Single substitutions in a minibinder against ribosomal protein uL24

The target is large ribosomal subunit protein uL24 from Bacteroidota.

Target sequence: MQKKTHIKKGDMVVVLAGEDRTKQGRVLEVNRERMTAIVEGRNIKKKHSKPSTASPQGGIVDKEGPIHLSNLMLIDAKTGEPGRVGRRLDKEGKLERYVKTKKSKA

Starting binder sequence: SAREIAAMLDSPAGRDLTREMAKVILAAKQQGLSPERVEEMFDALDAMPQYGPHFDMMDESPEFMAEMNRRLDVQEARMQ

The two are predicted to dock like this:
């Protein structure tokens, strides 16, 4: 069983399917009951905002819709390359979490 | 919680993992292991099922990672 590609709030991901395939974004929310995530700037849905007393003009508002976790892959924010969680030593010799990718071995 | 973190790190598997990771860190500092070799050695530990819960917590909990680093410092000092 794949050990850790666990996606959490704040991670950068790439979308694997649909209109946003190959596009990237930061995870804003994770819904574990539905196995979906809200990814910033991705799966944009148009919501028709009806005129109301609070917003007399109304209009169309863009909002991120949910994306199933099976359609997301963790990426390294700096390079955009997909990877998985790894551990390394920082400059001070302390253990840290990072996203490891195949790019670093070339 | 602090109590749960301590329980995991004080378990036999937690103590073993701490010692093994401290060995890697000391070898890196004393023998000049490449960053790639260090990552490889940590990956080998991550592959062992008894350490799965500990690696999960390192991923999810900054508090767990901080406590792990404190215990690694202590273990490294004892090995020198």
């Amino acid at each position: 069983m794949q050990k850790k590609t666990h996606i959490k709030k704040g991670d950068m991901v790439v979308v694997l399917a649909g209109e946003d395939r190959t596009k990237q974004g930061r995870v804003l929310e994770v819904n574990r009951e539905r196995m979906t995530a809200i990814v910033e700037g991705r799966n944009i849905k148009k919501k028709h905002s009806k005129p109301s007393t609070a917003s007399p003009q109304g209009g169309i508002v863009d909002k991120e819709g949910p994306i199933h976790l099976s359609n997301l892959m963790l990426i390294d924010a700096k390079t955009g390359e997909p990877g998985r969680v790894g551990r390394r030593l920082d400059k001070e010799g302390k253990l840290e979490r990072y996203v490891k990718t195949k790019k670093s071995k070339a | 919680s602090a109590r749960e973190i301590a329980a995991m790190l004080d378990s036999p598997a937690g103590r073993d993992l701490t010692r093994e990771m401290a060995k890697v860190i000391l070898a890196a500092k004393q023998q000049g292991l490449s960053p790639e070799r260090v990552e490889e050695m940590f990956d080998a530990l991550d592959a062992m099922p008894q350490y799965g819960p500990h690696f999960d917590m390192m991923d999810e909990s900054p508090e767990f990672m901080a406590e792990m680093n404190r215990r690694l410092d202590v273990q490294e000092a004892r090995m020198q």

All structures and effects on binding are computed rather than measured, reflecting how a structure prediction model judges each interface.

The first design carries D46W in binder helix 3, where the aspartate forms a salt bridge with target R87. It scores about level with the starting sequence. The tryptophan gives up the bridge and lies against target H6 and V85, while binder E60 pairs with target R32, so gains and losses may cancel. The starting sequence remains the working design.

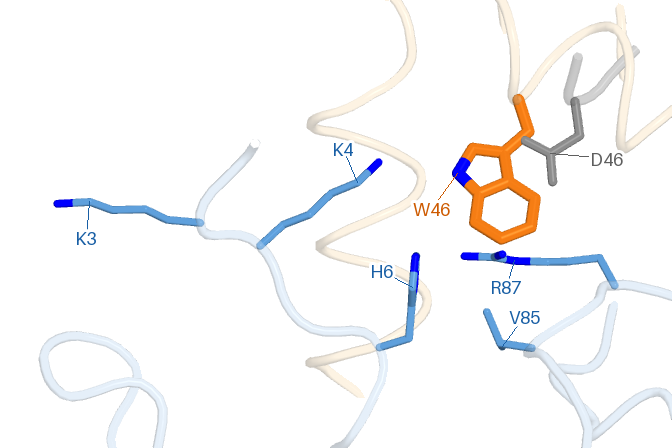
D46W with target K3, K4, H6, V85 and R87; close-ups show the old side chain in gray, the new one in orange and target residues in blue. In every panel, a dashed line is a polar contact in that particular model; a bond that most other predictions lack is treated as absent in the text.

Q75E alters a helix 5 glutamine that has no steady contact with the target. Predicted binding is essentially unchanged. The glutamate also finds no partner, which probably explains the tolerance, and a salt bridge between binder E60 and target R32 appears without evident benefit.

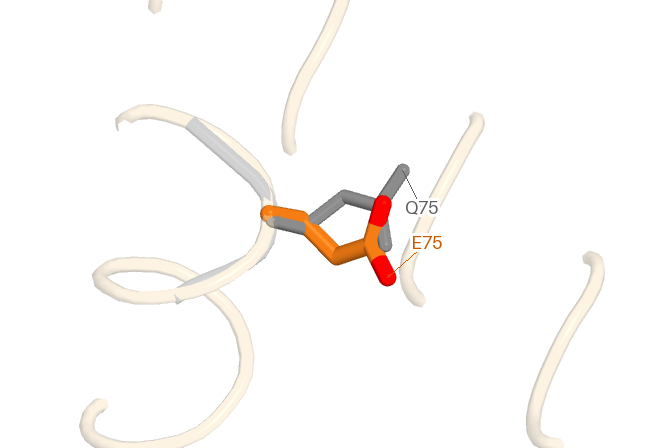
Q75E, with the old binder laid onto the new pose and no target residue near enough to draw.

In the same helix, N69L replaces an asparagine that touches target K94 and L95 and hydrogen bonds to the L95 backbone. The design is about as likely to bind, by the model. Leucine cannot make that hydrogen bond but stays against L95, where nonpolar contact may compensate. Elsewhere, binder E60 pairs with target R32, while binder D46 and M65 release target R87 and E96, respectively.

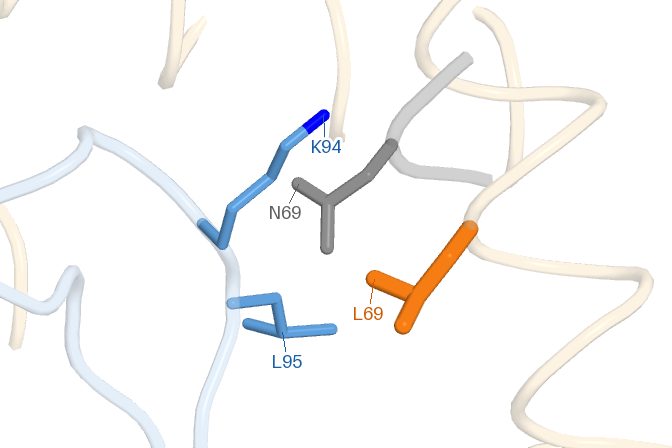
N69L beside target K94 and L95.

F55W enlarges a helix 4 residue that rests on target R87 and hydrogen bonds to it through the binder backbone. The result is on a par with the working design. Tryptophan preserves both interactions, suggesting that either ring suits this pose. Binder E60 again reaches target R32, and binder F42 loses contact with target R88.

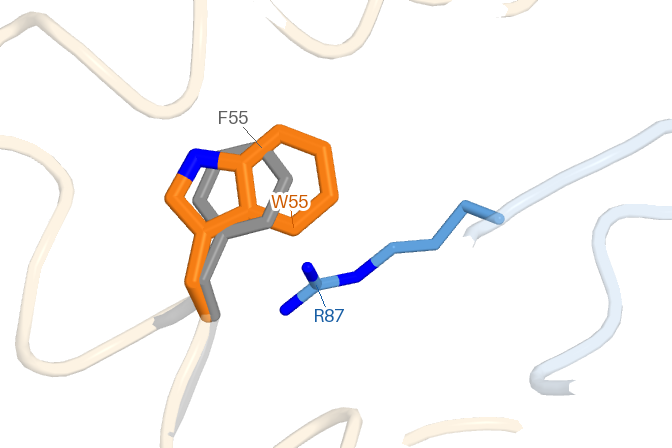
F55W beside target R87, with the old binder laid onto the new pose.

A28L lengthens a helix 2 side chain that only grazes target L89. The model sees no appreciable difference. Leucine makes equally marginal contact, so the added bulk apparently buries little more of the target.

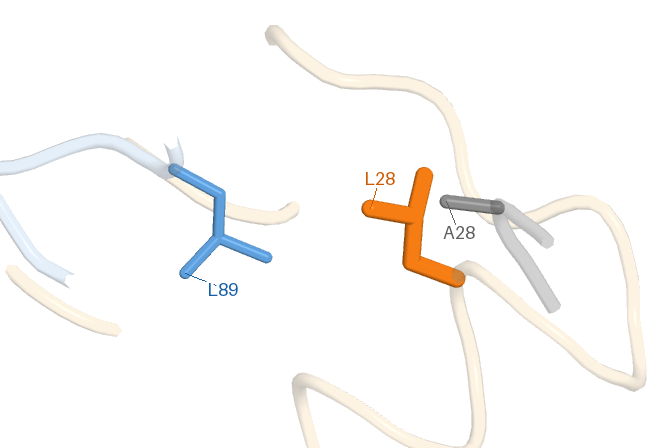
A28L near target L89.

P62D places an aspartate in helix 5, where the proline makes no lasting target contact. This design is a far better predicted binder. D62 forms a salt bridge with target K8, and nearby, binder D59 gains contact with target V85 and a backbone hydrogen bond to target R97, while binder E60 meets target R32. The charge pair probably anchors this region, although removing proline may also let the backbone settle. P62D is carried into the working design.

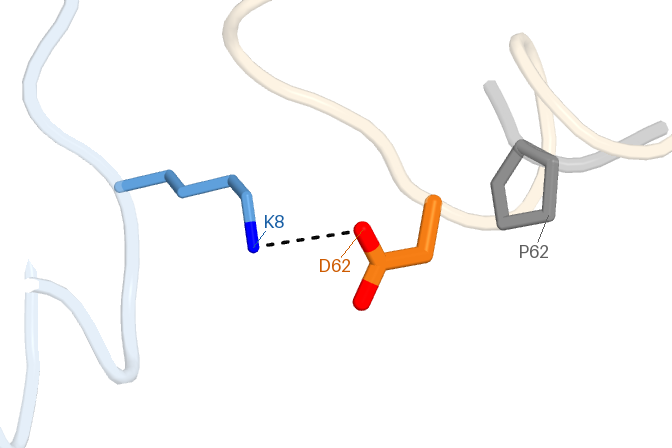
P62D with target K8.

I25F puts an aromatic ring in helix 2, where the isoleucine sits against target L89. The design scores below the working design. Phenylalanine still touches L89, but binder E39 exchanges its contact with target R88 for a salt bridge to target K100. The larger ring may fit less well and shift the neighboring helix.

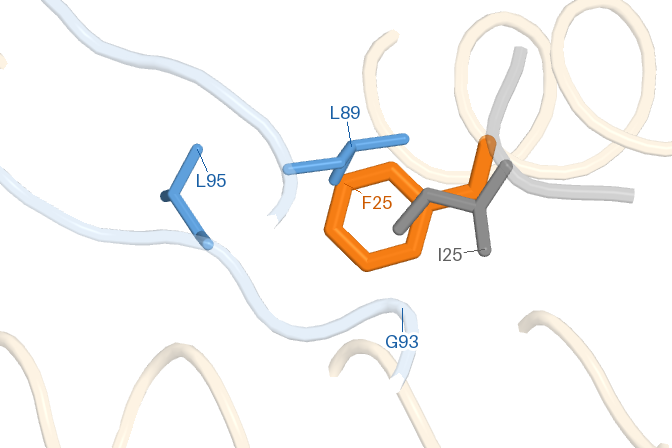
I25F among target L89, G93 and L95.

L72K introduces a charge at a helix 5 leucine that contacts target L95. By the model, binding becomes less likely. The lysine leaves L95 and hydrogen bonds to the backbone of target G93, and among other shifts binder M65 loses target R97. The polar bond seems a poor replacement for hydrophobic cover over L95, and leucine is retained.

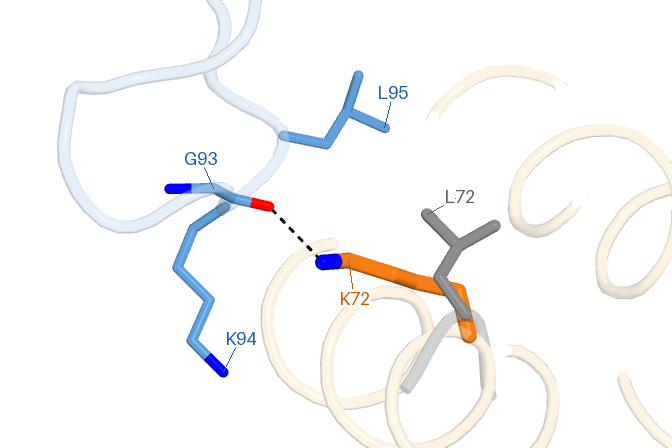
L72K with target G93, K94 and L95.

M65L shortens a helix 5 side chain that spans target L95, E96 and R97. The prediction hardly moves. Leucine reaches only L95, while binder D59 gains contact with target R87. Contact with L95 may therefore be the more useful part of the methionine's role.

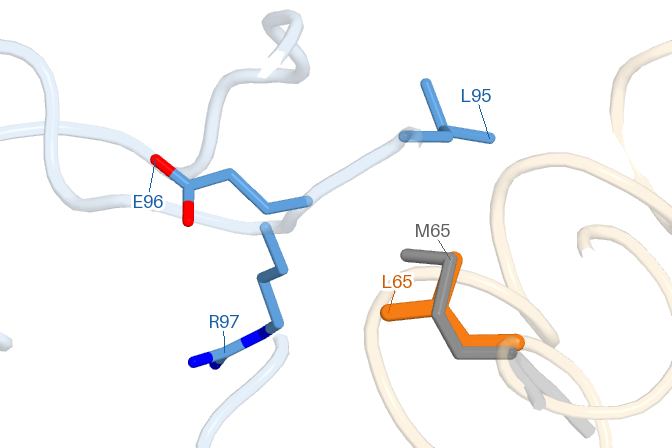
M65L alongside target L95, E96 and R97.

D62R reverses the charge of the binder residue paired with target K8. The design scores far below the working design. The salt bridge is gone, and arginine holds a positive charge close to K8; binder E39 and M65 also lose target R88 and R97, respectively. Repulsion is the likely cause, which supports charge pairing as a source of the gain from P62D.

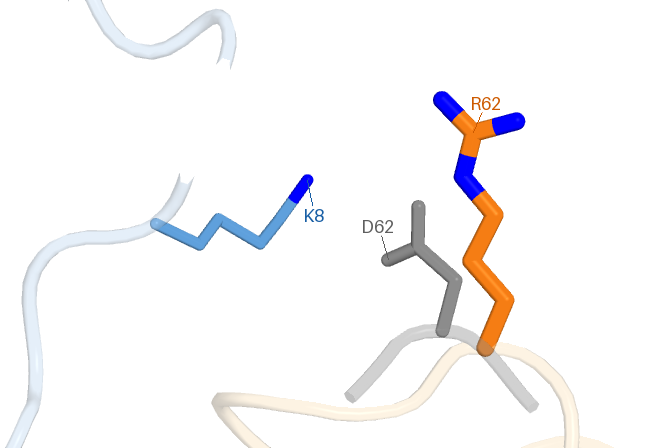
D62R with target K8.

D59A trims a helix 4 aspartate that touches target H6 and V85, forms a salt bridge with target R87 and hydrogen bonds through its backbone to target R97. The result is a better predicted binder. Alanine keeps everything except the salt bridge. A methyl group plausibly suits the space beside V85 better than a carboxylate, which is costly to shield from water. The working design now carries P62D and D59A.

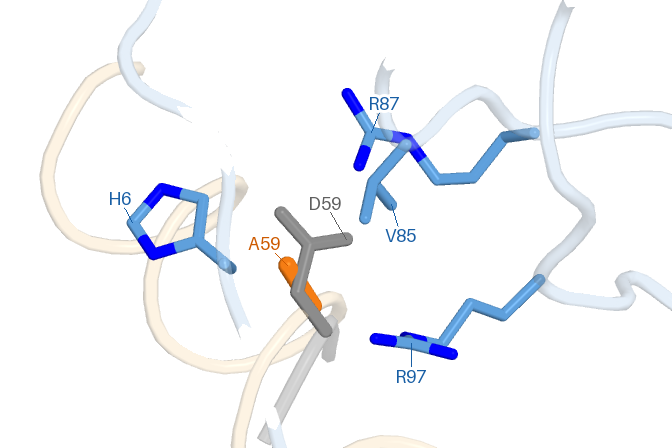
D59A among target H6, V85, R87 and R97.

At the same position, A59V adds bulk where alanine meets target H6 and V85 and bonds to target R97. This design is far less likely to bind, by the model. Valine keeps those interactions and also presses on target R87 and R97, but helix 3 rearranges its contacts: binder F42 loses target R87 and R88, and binder E39 loses R88. Despite new salt bridges from binder E39 and D43, the branched side chain appears to wedge the surfaces out of register.

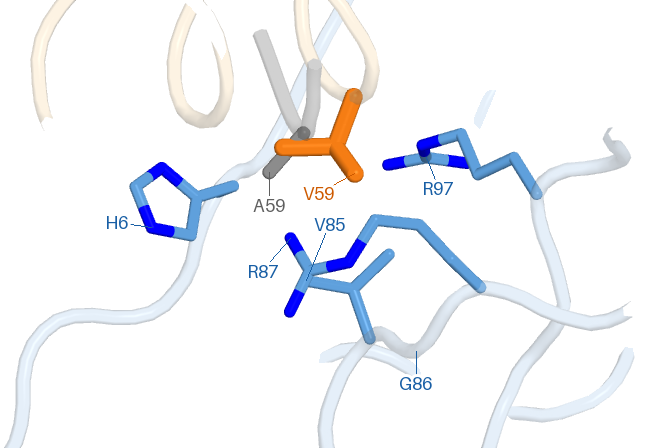
A59V with target H6, V85, G86, R87 and R97.

F55W is next made in the current working design, where the phenylalanine lies against target R87 without the backbone hydrogen bond. It gives a poorer predicted binder. Tryptophan still touches R87, and the contacts do not explain the drop. Because the same substitution is neutral in the starting sequence, its effect seems to depend on the surrounding residues.

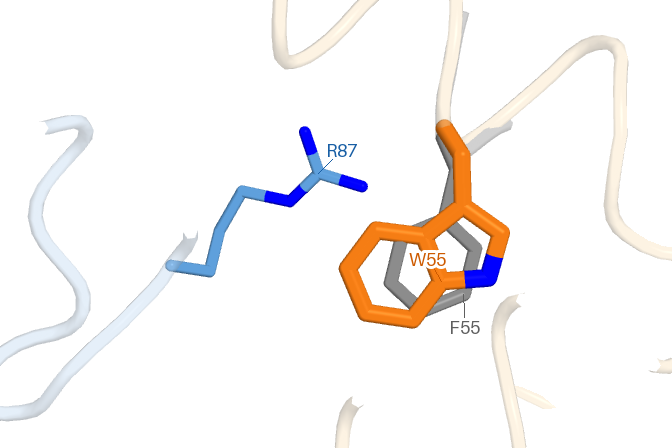
F55W beside target R87.

E39Y replaces a helix 3 glutamate that contacts target R88 and Y98 and hydrogen bonds to Y98. The design falls below the working design. Tyrosine loses all of these interactions and leans on target K100 instead, suggesting that the ring cannot reproduce the glutamate's fit beside Y98.

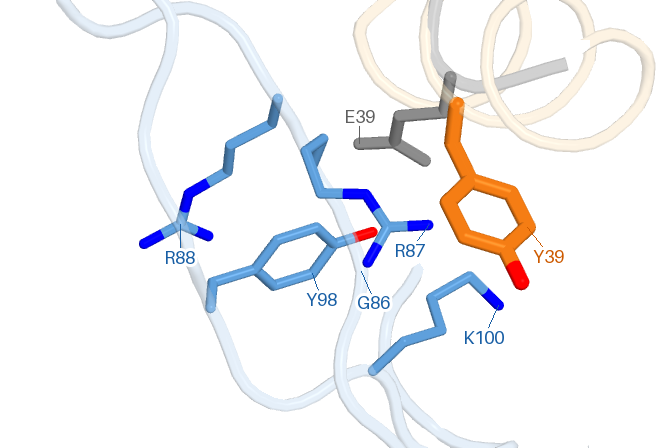
E39Y with target G86, R87, R88, Y98 and K100.

A59G removes the binder methyl group that touches target H6 and V85. Predicted binding weakens. Glycine retains the backbone hydrogen bond to target R97 but loses both side-chain contacts, although binder F55 regains its backbone bond to target R87. An unfilled space, perhaps together with a more flexible helix, would account for the loss, and alanine stays.

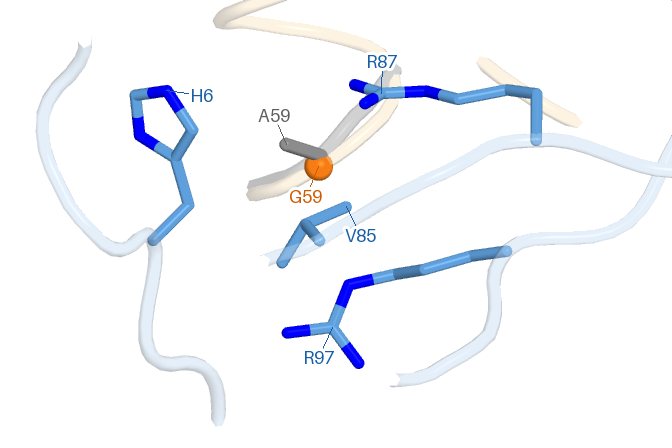
A59G among target H6, V85, R87 and R97.

F42D puts an acid in place of a helix 3 ring that lies across target R87, R88, L89 and L95. The design scores about the same as the working design. Aspartate contacts only R87, forming a salt bridge, while binder M58 also meets R87 and binder E39 moves from target R88 and Y98 to pair with target K100. The new charge pairs may offset the lost nonpolar contact.

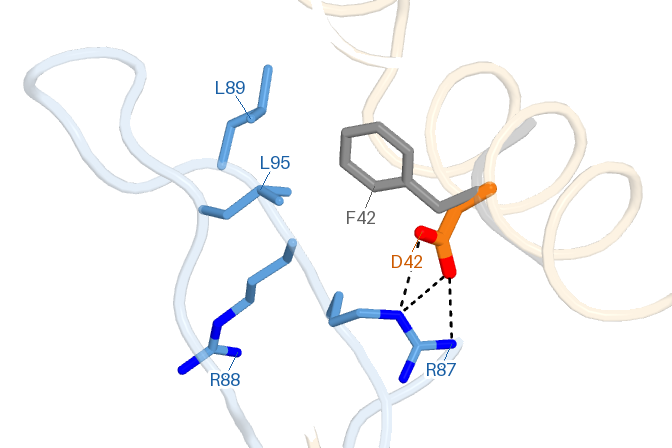
F42D with target R87, R88, L89 and L95.

D46E extends a binder aspartate that now forms salt bridges with target K3 and R87 and also meets K3 through close contact and a backbone hydrogen bond. The model rates the two designs alike. Glutamate keeps only the R87 bridge, so the K3 interactions probably contribute little.

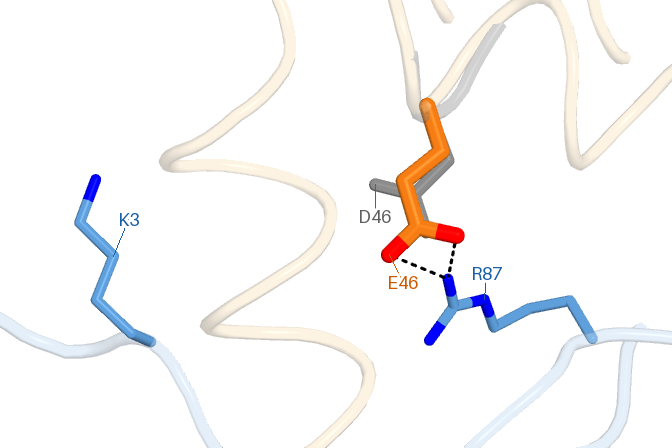
D46E with target K3 and R87.

E76I makes a helix 5 position hydrophobic where the glutamate has no stable target partner. Binding is predicted to be much as before. Isoleucine likewise makes no steady contact, consistent with a position outside the interface.

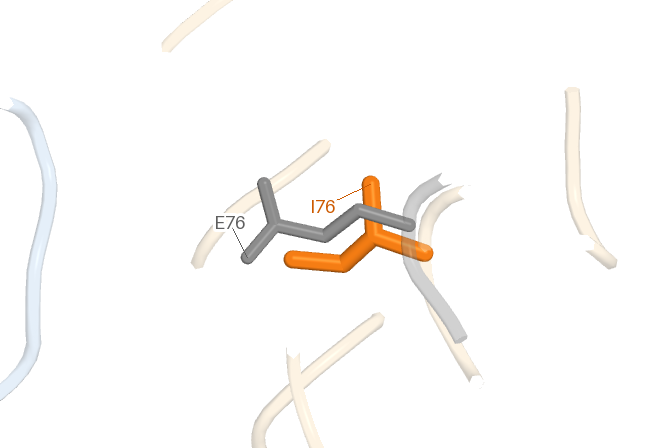
E76I, with no target residue near enough to draw.

F42W enlarges the binder ring that contacts target R87, R88, L89 and L95. It is neither a better nor a poorer predicted binder. Tryptophan covers the same residues, binder D43 pairs with target R87, and binder E39 trades target R88 for a bridge to target K100. This site appears able to accommodate quite different side chains through adjustments in nearby charge pairs. The substitution is not carried forward.

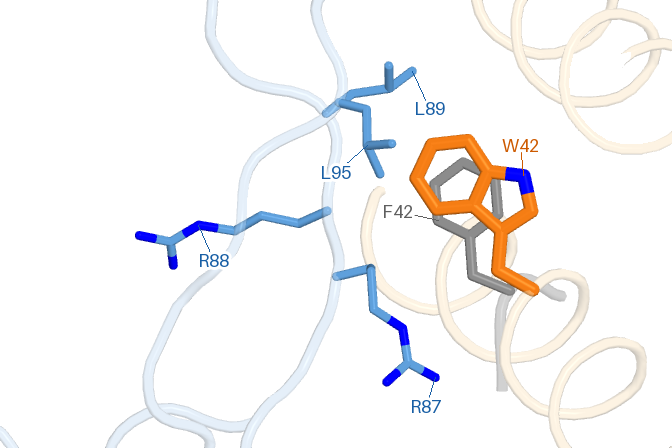
F42W with target R87, R88, L89 and L95.

The best design overall combines P62D and D59A. It is a far better predicted binder than the starting sequence, and its interface is modelled with confidence.

Final binder sequence: SAREIAAMLDSPAGRDLTREMAKVILAAKQQGLSPERVEEMFDALDAMPQYGPHFDMMAESDEFMAEMNRRLDVQEARMQ

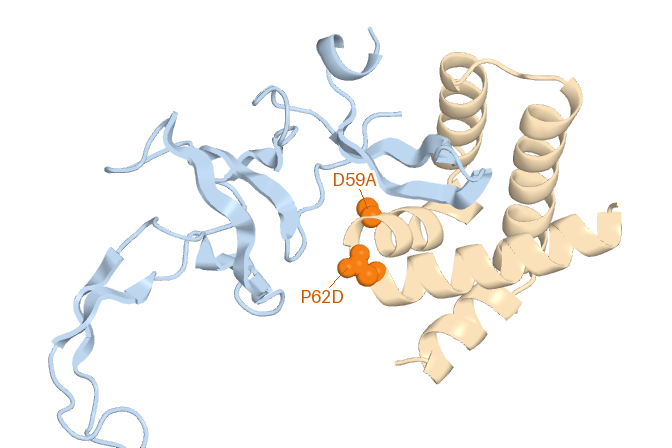
The whole final complex, with the target in pale blue, the binder in pale orange and the side chains changed by D59A and P62D as orange spheres.

The predictions favor a binder that meets this target's basic residues with acidic side chains and covers target L89 and L95 with nonpolar ones. The clearest preferences are at binder positions 62 and 59. Position 62 does best with aspartate opposite target K8, and far worse with proline or arginine. Position 59 favors alanine against target H6 and V85, where glycine seems too small, valine too bulky and aspartate too polar.

The model also prefers binder I25 to phenylalanine against target L89, binder L72 to lysine against target L95, and binder E39 to tyrosine beside target R88 and Y98. Once D62 and A59 are present, binder F55 is preferred to tryptophan against target R87. Binder M21 and V38 add nonpolar contact, and binder D43 and D73 pair with target K100 and K94, respectively, but these positions are untested.

Binder positions 28, 42, 46, 65 and 69 tolerate the substitutions tried without gaining from them, as do the noncontacting positions 75 and 76. Above all, the predictions argue against a positive charge near target K8 and extra bulk at binder position 59, where a side chain that fits is favored over one that merely touches more of the target.